Scientist: The target is a sulfurtransferase from Candidatus Westeberhardia cardiocondylae: MKSIKNVSVDSDGYLNNIFDWNKNIAIEIANCEGITLSEEHWKIINFFRSFYFHFNTLPSFRILVNKMLKEFENKKCNSCYLFYLFPGGPMKQAVKISGLPKQERCL

The starting binder is a nanobody: QVQLQESGGGLVQAGGSLRLSCAASGRTDGVSPMGWFRQAPGKEREFVAAVILRVPRTYYADSVKGRFTISRDNAKNTVFLQMNSLKPEDTAVYYCAGFGPIYSPRDASDADYWGKGTQVTVSS

Predicted starting complex, target first:
């Protein structure tokens, strides 16, 4: 069974190899970020990974907010709730926990 | 429901090559990653190679790295495994597998879909 201490990560804690990711690794990364993963977190992780696997790029914050409107039945559609789920920054923390590459360098 | 069908197996001499194909049909829009596993008699099913269909990312087991190449034809929802420099140790039933986005394509227990398998036999 793979653990975060047995896989390659960069200095910021991002996985170097997307194929090392699994649910247990996601939980460990989240714990290092001070986050206990809930069903709502897993829906967002699933969205990030599905989007990346389909488009070869990360979703924008606007795209994420729009997904929340559809997935959470409008009652959780604002950016405040995203920061509740990911206090250190929704885009940064969700990407890291999803085992996806760091946000684009020169955007 | 997704159906996976392997083809291209057979008997080949050591040092030879084979090309396996795995065609996905049905509701294939959520089948990524895809990969190959193999099972020799009396052994557990082991990971061989994986690809994320729309992302230029592949991964190989150490035992096949440099000899096998996984590739894809996204228009036909087909994944290929080009097997070169085959060894008798490569003899196994080769299985195609499909995965959802929150599952590890290196872990056989995480596969959502399996093909029926295709026999590869490498004679010495």
């Amino acid at each position: 069974m793979k653990s975060i201490k047995n896989v390659s990560v960069d200095s910021d804690g991002y996985l170097n190899n997307i194929f090392d990711w699994n649910k247990n690794i996601a939980i460990e990364i989240a714990n290092c970020e001070g986050i206990t993963l809930s069903e709502e977190h897993w829906k967002i992780i699933n969205f990030f990974r599905s989007f990346y696997f389909h488009f070869n790029t990360l979703p924008s914050f606007r795209i994420l907010v729009n997904k929340m409107l559809k997935e959470f039945e409008n009652k959780k559609c604002n950016s405040c709730y995203l920061f509740y789920l990911f206090p250190g920054g929704p885009m940064k923390q969700a990407v890291k926990i999803s085992g996806l590459p760091k946000q684009e360098r020169c955007l | 429901q997704v159906q996976l069908q392997e083809s291209g197996g057979g008997l080949v001499q050591a040092g030879g090559s084979l090309r396996l194909s795995c065609a996905a049909s049905g509701r294939t829009d959520g089948v990524s990653p895809m990969g190959w596993f193999r099972q020799a008699p009396g052994k557990e099913r082991e990971f061989v190679a994986a690809v994320i269909l729309r992302v230029p990312r592949t991964y190989y087991a150490d035992s096949v790295k440099g000899r096998f190449t996984i590739s894809r034809d996204n228009a036909k929802n087909t994944v290929f495994l080009q097997m070169n420099s085959l060894k008798p140790e490569d003899t196994a039933v080769y299985y195609c597998a499909g995965f959802g986005p929150i599952y590890s394509p290196r872990d056989a227990s995480d596969a959502d879909y399996w093909g029926k398998g295709t026999q590869v036999t490498v004679s010495s």

How does it sit?

Colleague: The structures and changes in binding are all computed, not measured. Numbering is sequential along each chain. The binder's Ala50, Ile52, Arg57 and Tyr59 in CDR2, with Pro105 and Arg106 in CDR3, surround target Phe19. Binder Pro33 in CDR1 joins Ile52, Val55 and Pro101 against target Phe53. Both phenylalanines lie in helices.

Scientist: With that design as the parent, what's the verdict on leucine in place of Ile52?

Colleague: Unfavourable, with much weaker predicted binding. Ile52 spans target Ile18, Phe19 and Phe53, and the variant has no reliable placement. Leucine is equally hydrophobic but branches farther from the backbone, so shape may matter here.

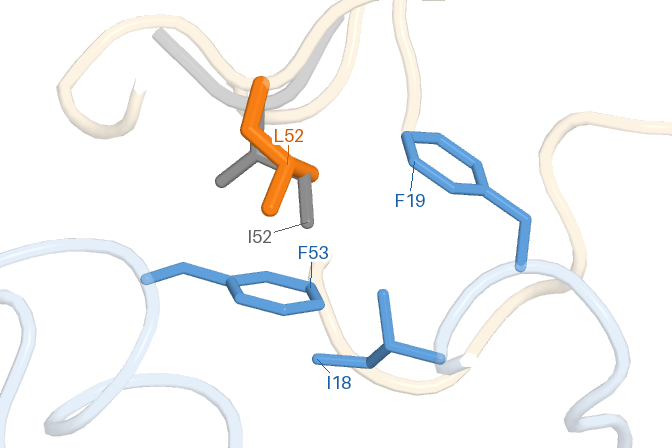
Leucine (orange) in place of binder Ile52 (gray), with target Ile18, Phe19 and Phe53 (blue). The close-ups each come from a single predicted structure, whose polar contacts are dashed; the description keeps to bonds found in a majority of the models.

Scientist: Summarise the binding consequence of isoleucine in place of Tyr103.

Colleague: Greatly reduced binding is predicted. This CDR3 tyrosine rests against target Lys23, and with isoleucine no convincing complex emerges. A shorter, branched side chain may suit the loop poorly.

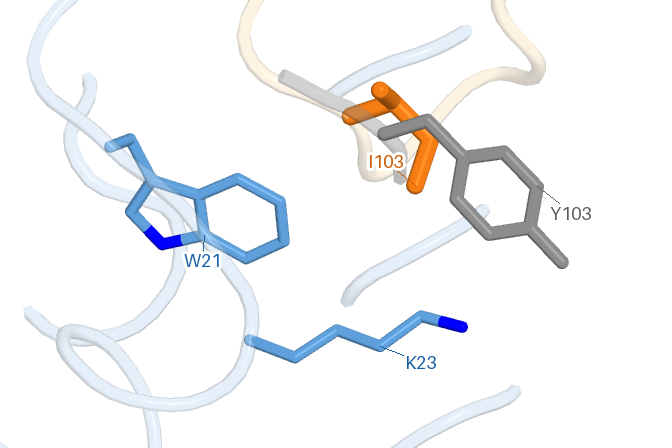
Isoleucine in place of binder Tyr103, with target Trp21 and Lys23.

Scientist: Would asparagine in place of Pro56 make the binder better?

Colleague: Probably not; it looks far worse. The proline only grazes target Asn56, yet without it the binder's position becomes uncertain. Perhaps its rigid ring holds CDR2 in shape.

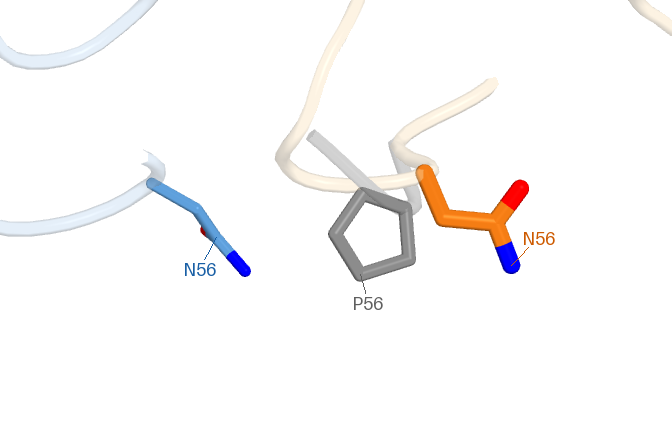
Asparagine in place of binder Pro56, overlaid on the parent's pose, with target Asn56.

Scientist: Is valine in place of Pro33 deleterious to binding?

Colleague: Yes, severely, in the prediction. Pro33 lies against target Phe53, and the valine variant finds no dependable fit. Valine stays nonpolar but may miss proline's shape or backbone restraint.

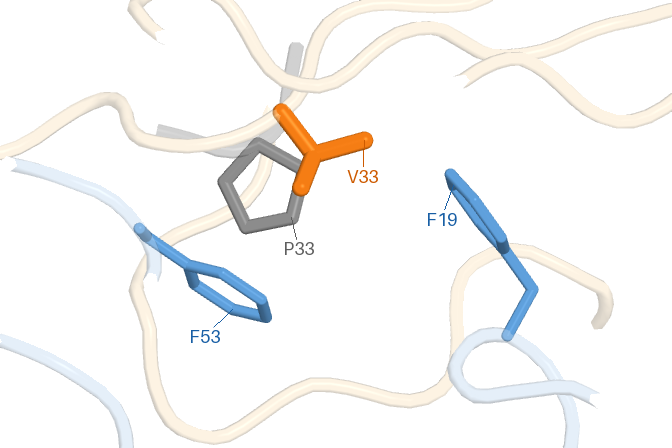
Valine in place of binder Pro33, with target Phe19 and Phe53.

Scientist: What's the verdict on phenylalanine in place of Tyr59?

Colleague: Unfavourable, with far weaker modelled binding. Tyr59 meets target Asn17 and Phe19, and removing just its hydroxyl leaves the docking uncertain. That polar tip may suit the asparagine's surroundings, though no specific hydrogen bond explains the loss.

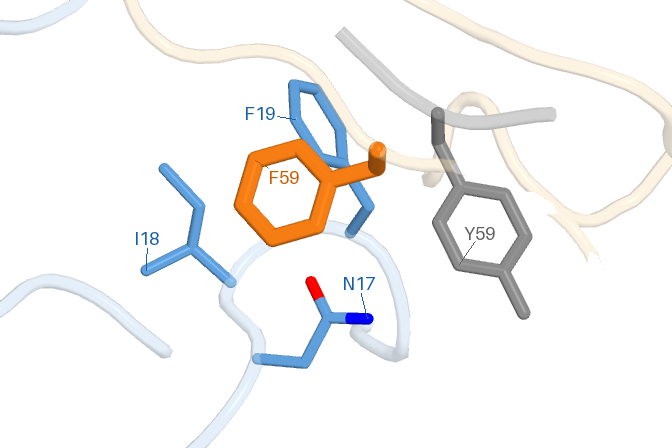
Phenylalanine in place of binder Tyr59, with target Asn17, Ile18 and Phe19.

Scientist: Summarise the effect of aspartate in place of Arg106.

Colleague: Reduced predicted binding. Arg106 sits near the target's like-charged Lys2, but also touches Phe19 and forms a salt bridge with Asp20. Aspartate keeps no stable contact, perhaps repelled by Asp20. The binder shifts, its Arg57 takes over the bridge, and its Pro33 and Ala50 leave the two phenylalanines.

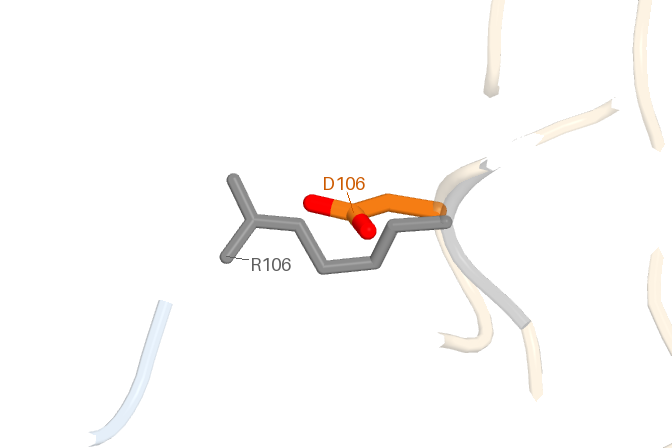
Aspartate in place of binder Arg106, with the parent overlaid on the new pose.

Scientist: Would alanine in place of Ser32 improve the binder?

Colleague: Probably not; it looks much worse. This CDR1 serine only brushes target Phe53, and the alanine variant cannot be placed reliably. Alanine removes the hydroxyl without adding reach, though so faint a contact hardly explains the drop.

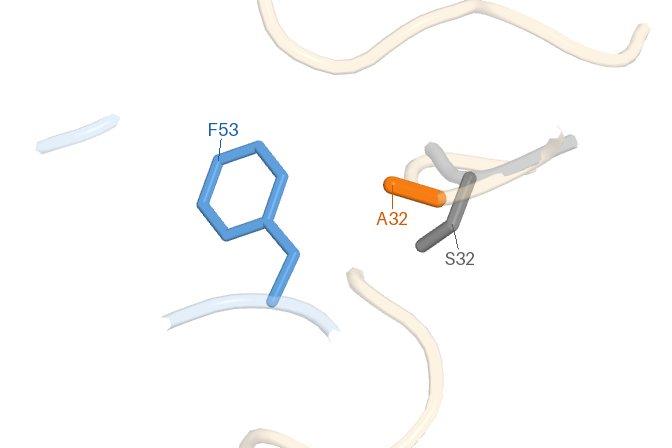
Alanine in place of binder Ser32, with target Phe53.

Scientist: Is proline in place of Ile102 deleterious?

Colleague: Yes, it is predicted to be. In CDR3, Ile102 contacts target Trp21, Lys23 and Asn46. Proline keeps the first two and adds a backbone hydrogen bond to target Arg49. Other hydrogen bonds appear, but binder Ile52 loses target Ile18, and binder Val55 loses target Tyr52 and Phe53. The lost packing seems to outweigh the new bonds.

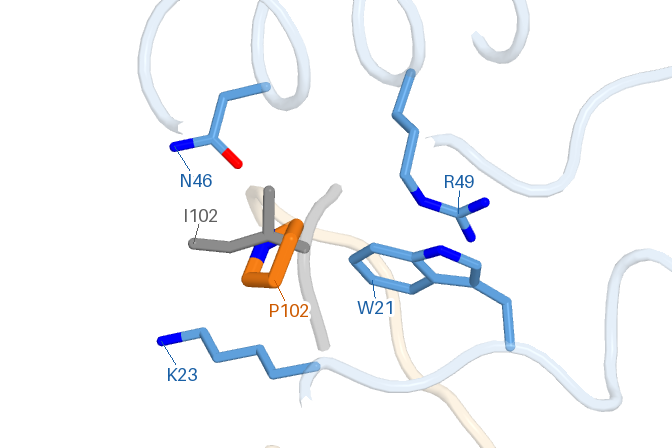
Proline in place of binder Ile102, with target Trp21, Lys23, Asn46 and Arg49.

Scientist: What's the verdict on leucine in place of Ser32?

Colleague: Favourable: predicted binding improves greatly. Where serine hardly reaches, leucine nestles against target Ser50, Phe53 and His54. Covering those rings with a larger nonpolar side chain probably more than repays two lost contacts, binder Val55 with target Asn56 and binder Pro101 with target Phe53. This variant becomes the parent.

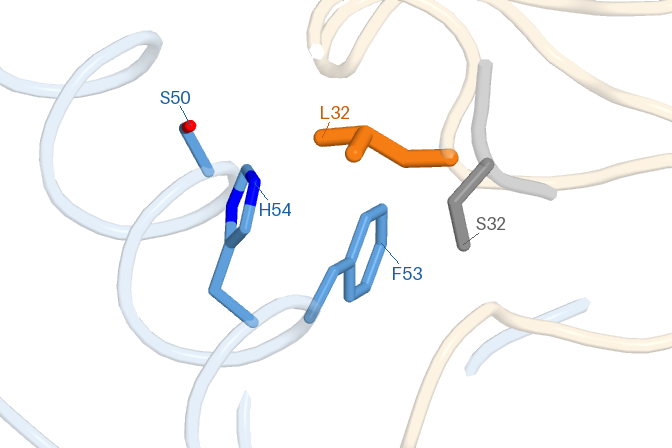
Leucine in place of binder Ser32, with target Ser50, Phe53 and His54.

Scientist: Summarise what leucine in place of Ile52 does in this parent.

Colleague: Computed binding is sharply reduced. Leucine retains target Ile18, Phe19 and Phe53, but despite gains elsewhere, binder Leu32 loses all its packing. Both trials of this substitution suggest that isoleucine's shape helps seat the binder.

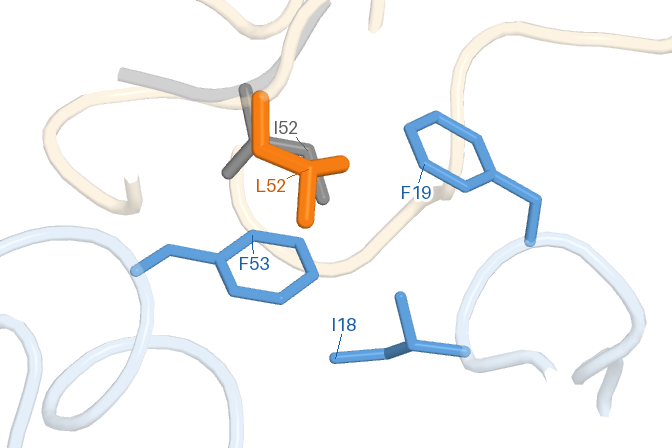
Leucine in place of Ile52 in the Leu32 binder, with target Ile18, Phe19 and Phe53.

Scientist: Would valine in place of Ser104 make the binder better?

Colleague: Probably not; it looks far worse. This CDR3 serine skims target Phe19, Trp21 and Asn22. Valine presses on Phe19, but the binder moves and its Leu32 leaves target Ser50, Phe53 and His54. Extra bulk here may dislodge a more valuable contact.

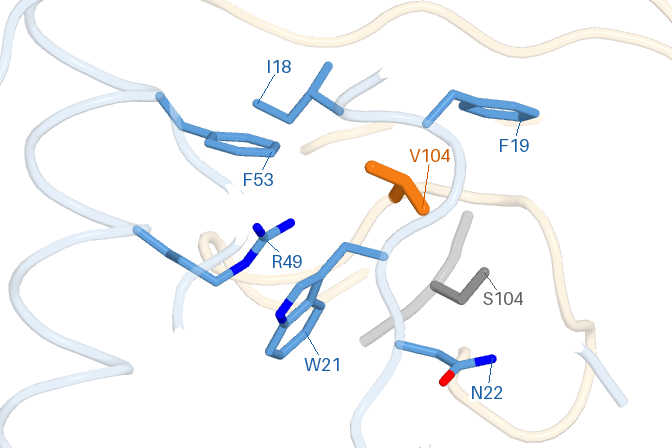
Valine in place of binder Ser104, with target Ile18, Phe19, Trp21, Asn22, Arg49 and Phe53.

Scientist: Is lysine in place of Leu32 deleterious to binding?

Colleague: Yes, strongly, as modelled. Lysine gives up leucine's hold on target Ser50, Phe53 and His54 and finds no lasting partner, although binder Val55 and Pro101 recover their earlier contacts. Its charged tip probably prefers water, so length alone seems insufficient.

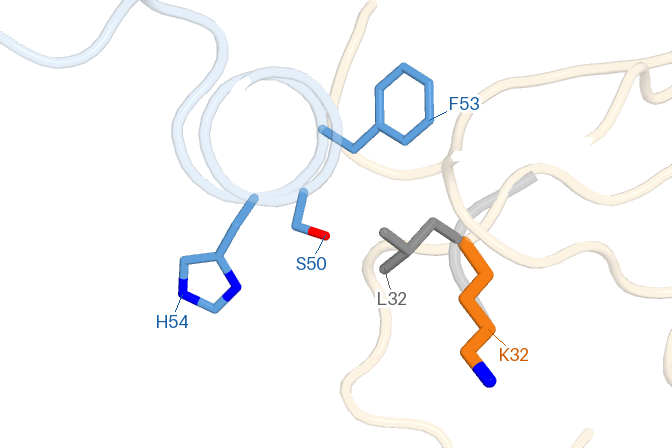
Lysine in place of binder Leu32, with target Ser50, Phe53 and His54.

Scientist: What's the verdict on isoleucine in place of Tyr59?

Colleague: Unfavourable, with much weaker binding expected. Isoleucine still touches target Phe19, but binder Ala50 and Arg106 no longer do, and binder Tyr103 leaves target Lys23. Tyrosine may organise the packing around it.

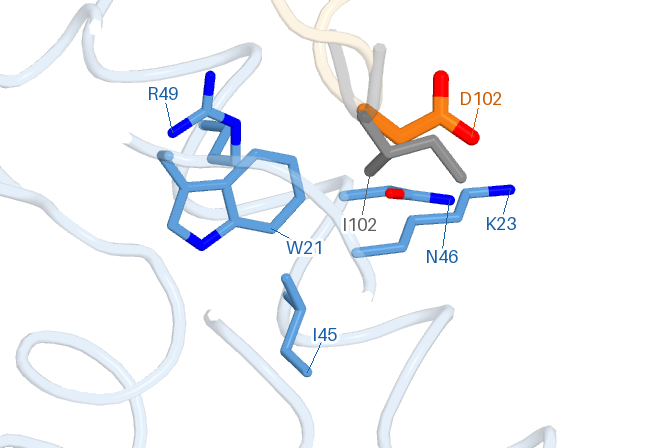
Aspartate in place of binder Ile102, with target Trp21, Lys23, Ile45, Asn46 and Arg49.

Scientist: Summarise the trial just before that one, aspartate in place of Ile102.

Colleague: Greatly reduced predicted binding. Isoleucine's fit against target Trp21, Lys23 and Asn46 gives way to an unresolved complex. Aspartate could in principle pair with the lysine, but this site probably favours nonpolar contact with the tryptophan and the lysine's carbon chain.

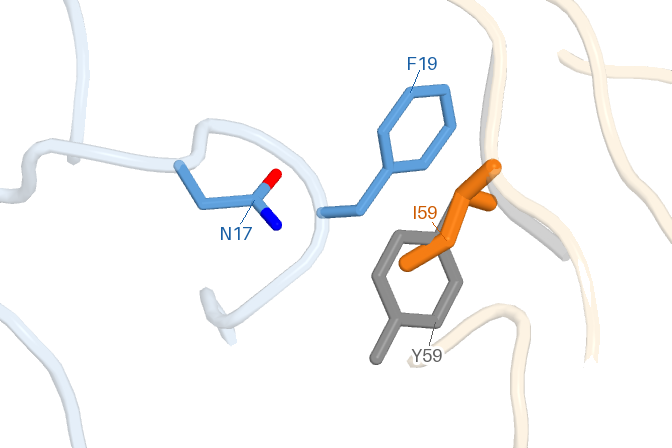
Isoleucine in place of binder Tyr59, with target Asn17 and Phe19.

Scientist: Would asparagine in place of Pro101 improve the binder?

Colleague: Probably not; it looks much worse. Pro101 lies against target Arg49 and Ser50, with a backbone hydrogen bond to Arg49. Asparagine yields no trustworthy arrangement, perhaps because a looser CDR3 presents that backbone less well.

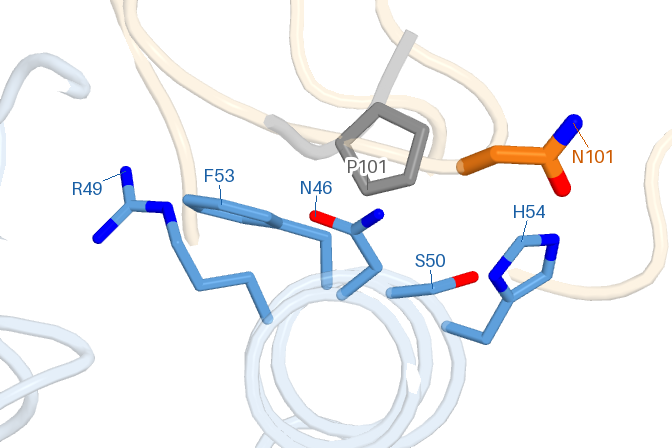
Asparagine in place of binder Pro101, with target Asn46, Arg49, Ser50, Phe53 and His54.

Scientist: Is lysine in place of Tyr103 deleterious?

Colleague: No; it is predicted to be advantageous. Tyrosine's contact with target Lys23 goes, and lysine only grazes target Trp21 and Arg49. Binder Val55 regains target Asn56, while binder Leu32 loses target Ser50. These contacts don't clearly explain the gain, though flexible lysine may suit the loop better than branched isoleucine. This becomes the parent, with Leu32 retained.

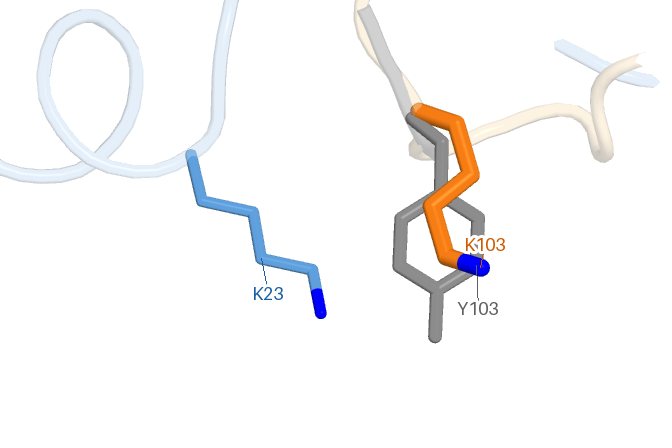
Lysine in place of binder Tyr103, with target Lys23.

Scientist: What's the verdict on arginine in place of Pro33?

Colleague: Unfavourable, with far weaker computed binding. Arginine keeps the contact with target Phe53, and binder Arg57 gains a hydrogen bond to target Tyr52, but the new charge lies near target Arg49. Repulsion may compound the loss of proline's shape, which valine also lacks.

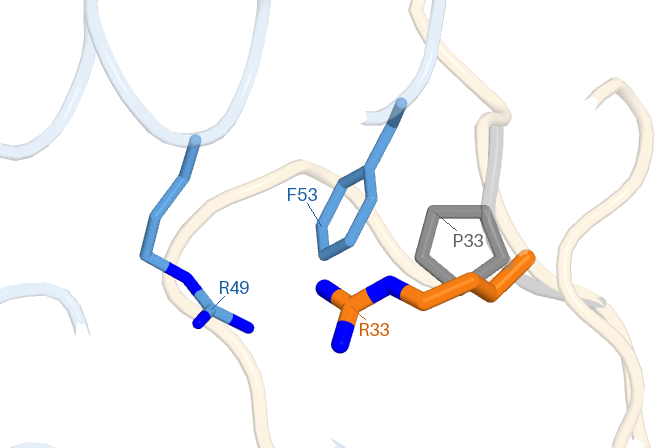
Arginine in place of binder Pro33, with target Arg49 and Phe53.

Scientist: Summarise the consequence of aspartate in place of Ser104.

Colleague: Predicted binding is much reduced. Serine sits lightly beside target Phe19, Trp21 and Asn22, whereas aspartate leaves the binder without a clear seat. Together with the valine trial, this suggests little tolerance for added bulk or charge.

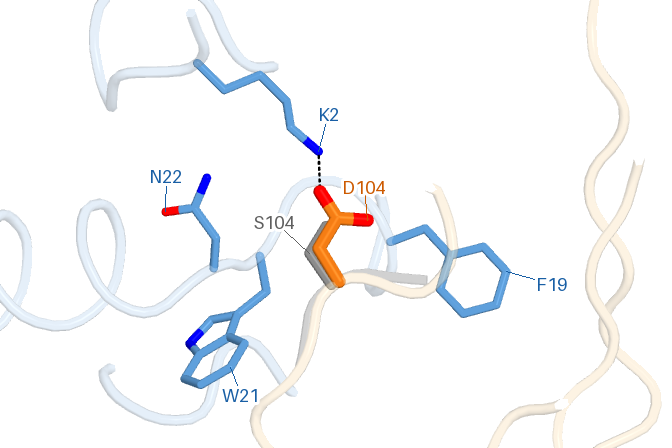
Aspartate in place of binder Ser104, with target Lys2, Phe19, Trp21 and Asn22.

Scientist: Which design is best overall?

Colleague: The one with leucine in place of Ser32 and lysine in place of Tyr103. Its interface is confidently modelled, and its predicted binding is far better than the starting design's: QVQLQESGGGLVQAGGSLRLSCAASGRTDGVLPMGWFRQAPGKEREFVAAVILRVPRTYYADSVKGRFTISRDNAKNTVFLQMNSLKPEDTAVYYCAGFGPIKSPRDASDADYWGKGTQVTVSS

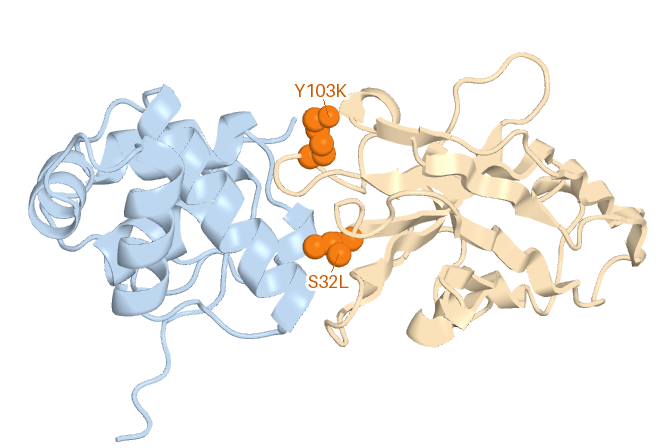
The final complex, with the target pale blue, the binder pale orange, and binder Leu32 and Lys103 as orange spheres.

Scientist: So what does this target want from a binder?

Colleague: The predictions favour close packing around its two phenylalanines. For target Phe53 and His54, that means a sizeable nonpolar side chain at binder position 32, with Pro33 beside it. For target Phe19, it means binder Ile52, which reaches both rings, and Tyr59 with its hydroxyl.

In the binder's CDR3, they favour Pro101 against target Arg49, hydrophobic Ile102 against target Trp21, lysine at 103, a small serine at 104, and Arg106 paired with target Asp20. They disfavour replacing the binder's prolines at 33, 56 and 101, positive charge at 32 or 33, and aspartate at 102, 104 or 106. Even a conservative substitution or a new contact can be costly when it disturbs packing elsewhere.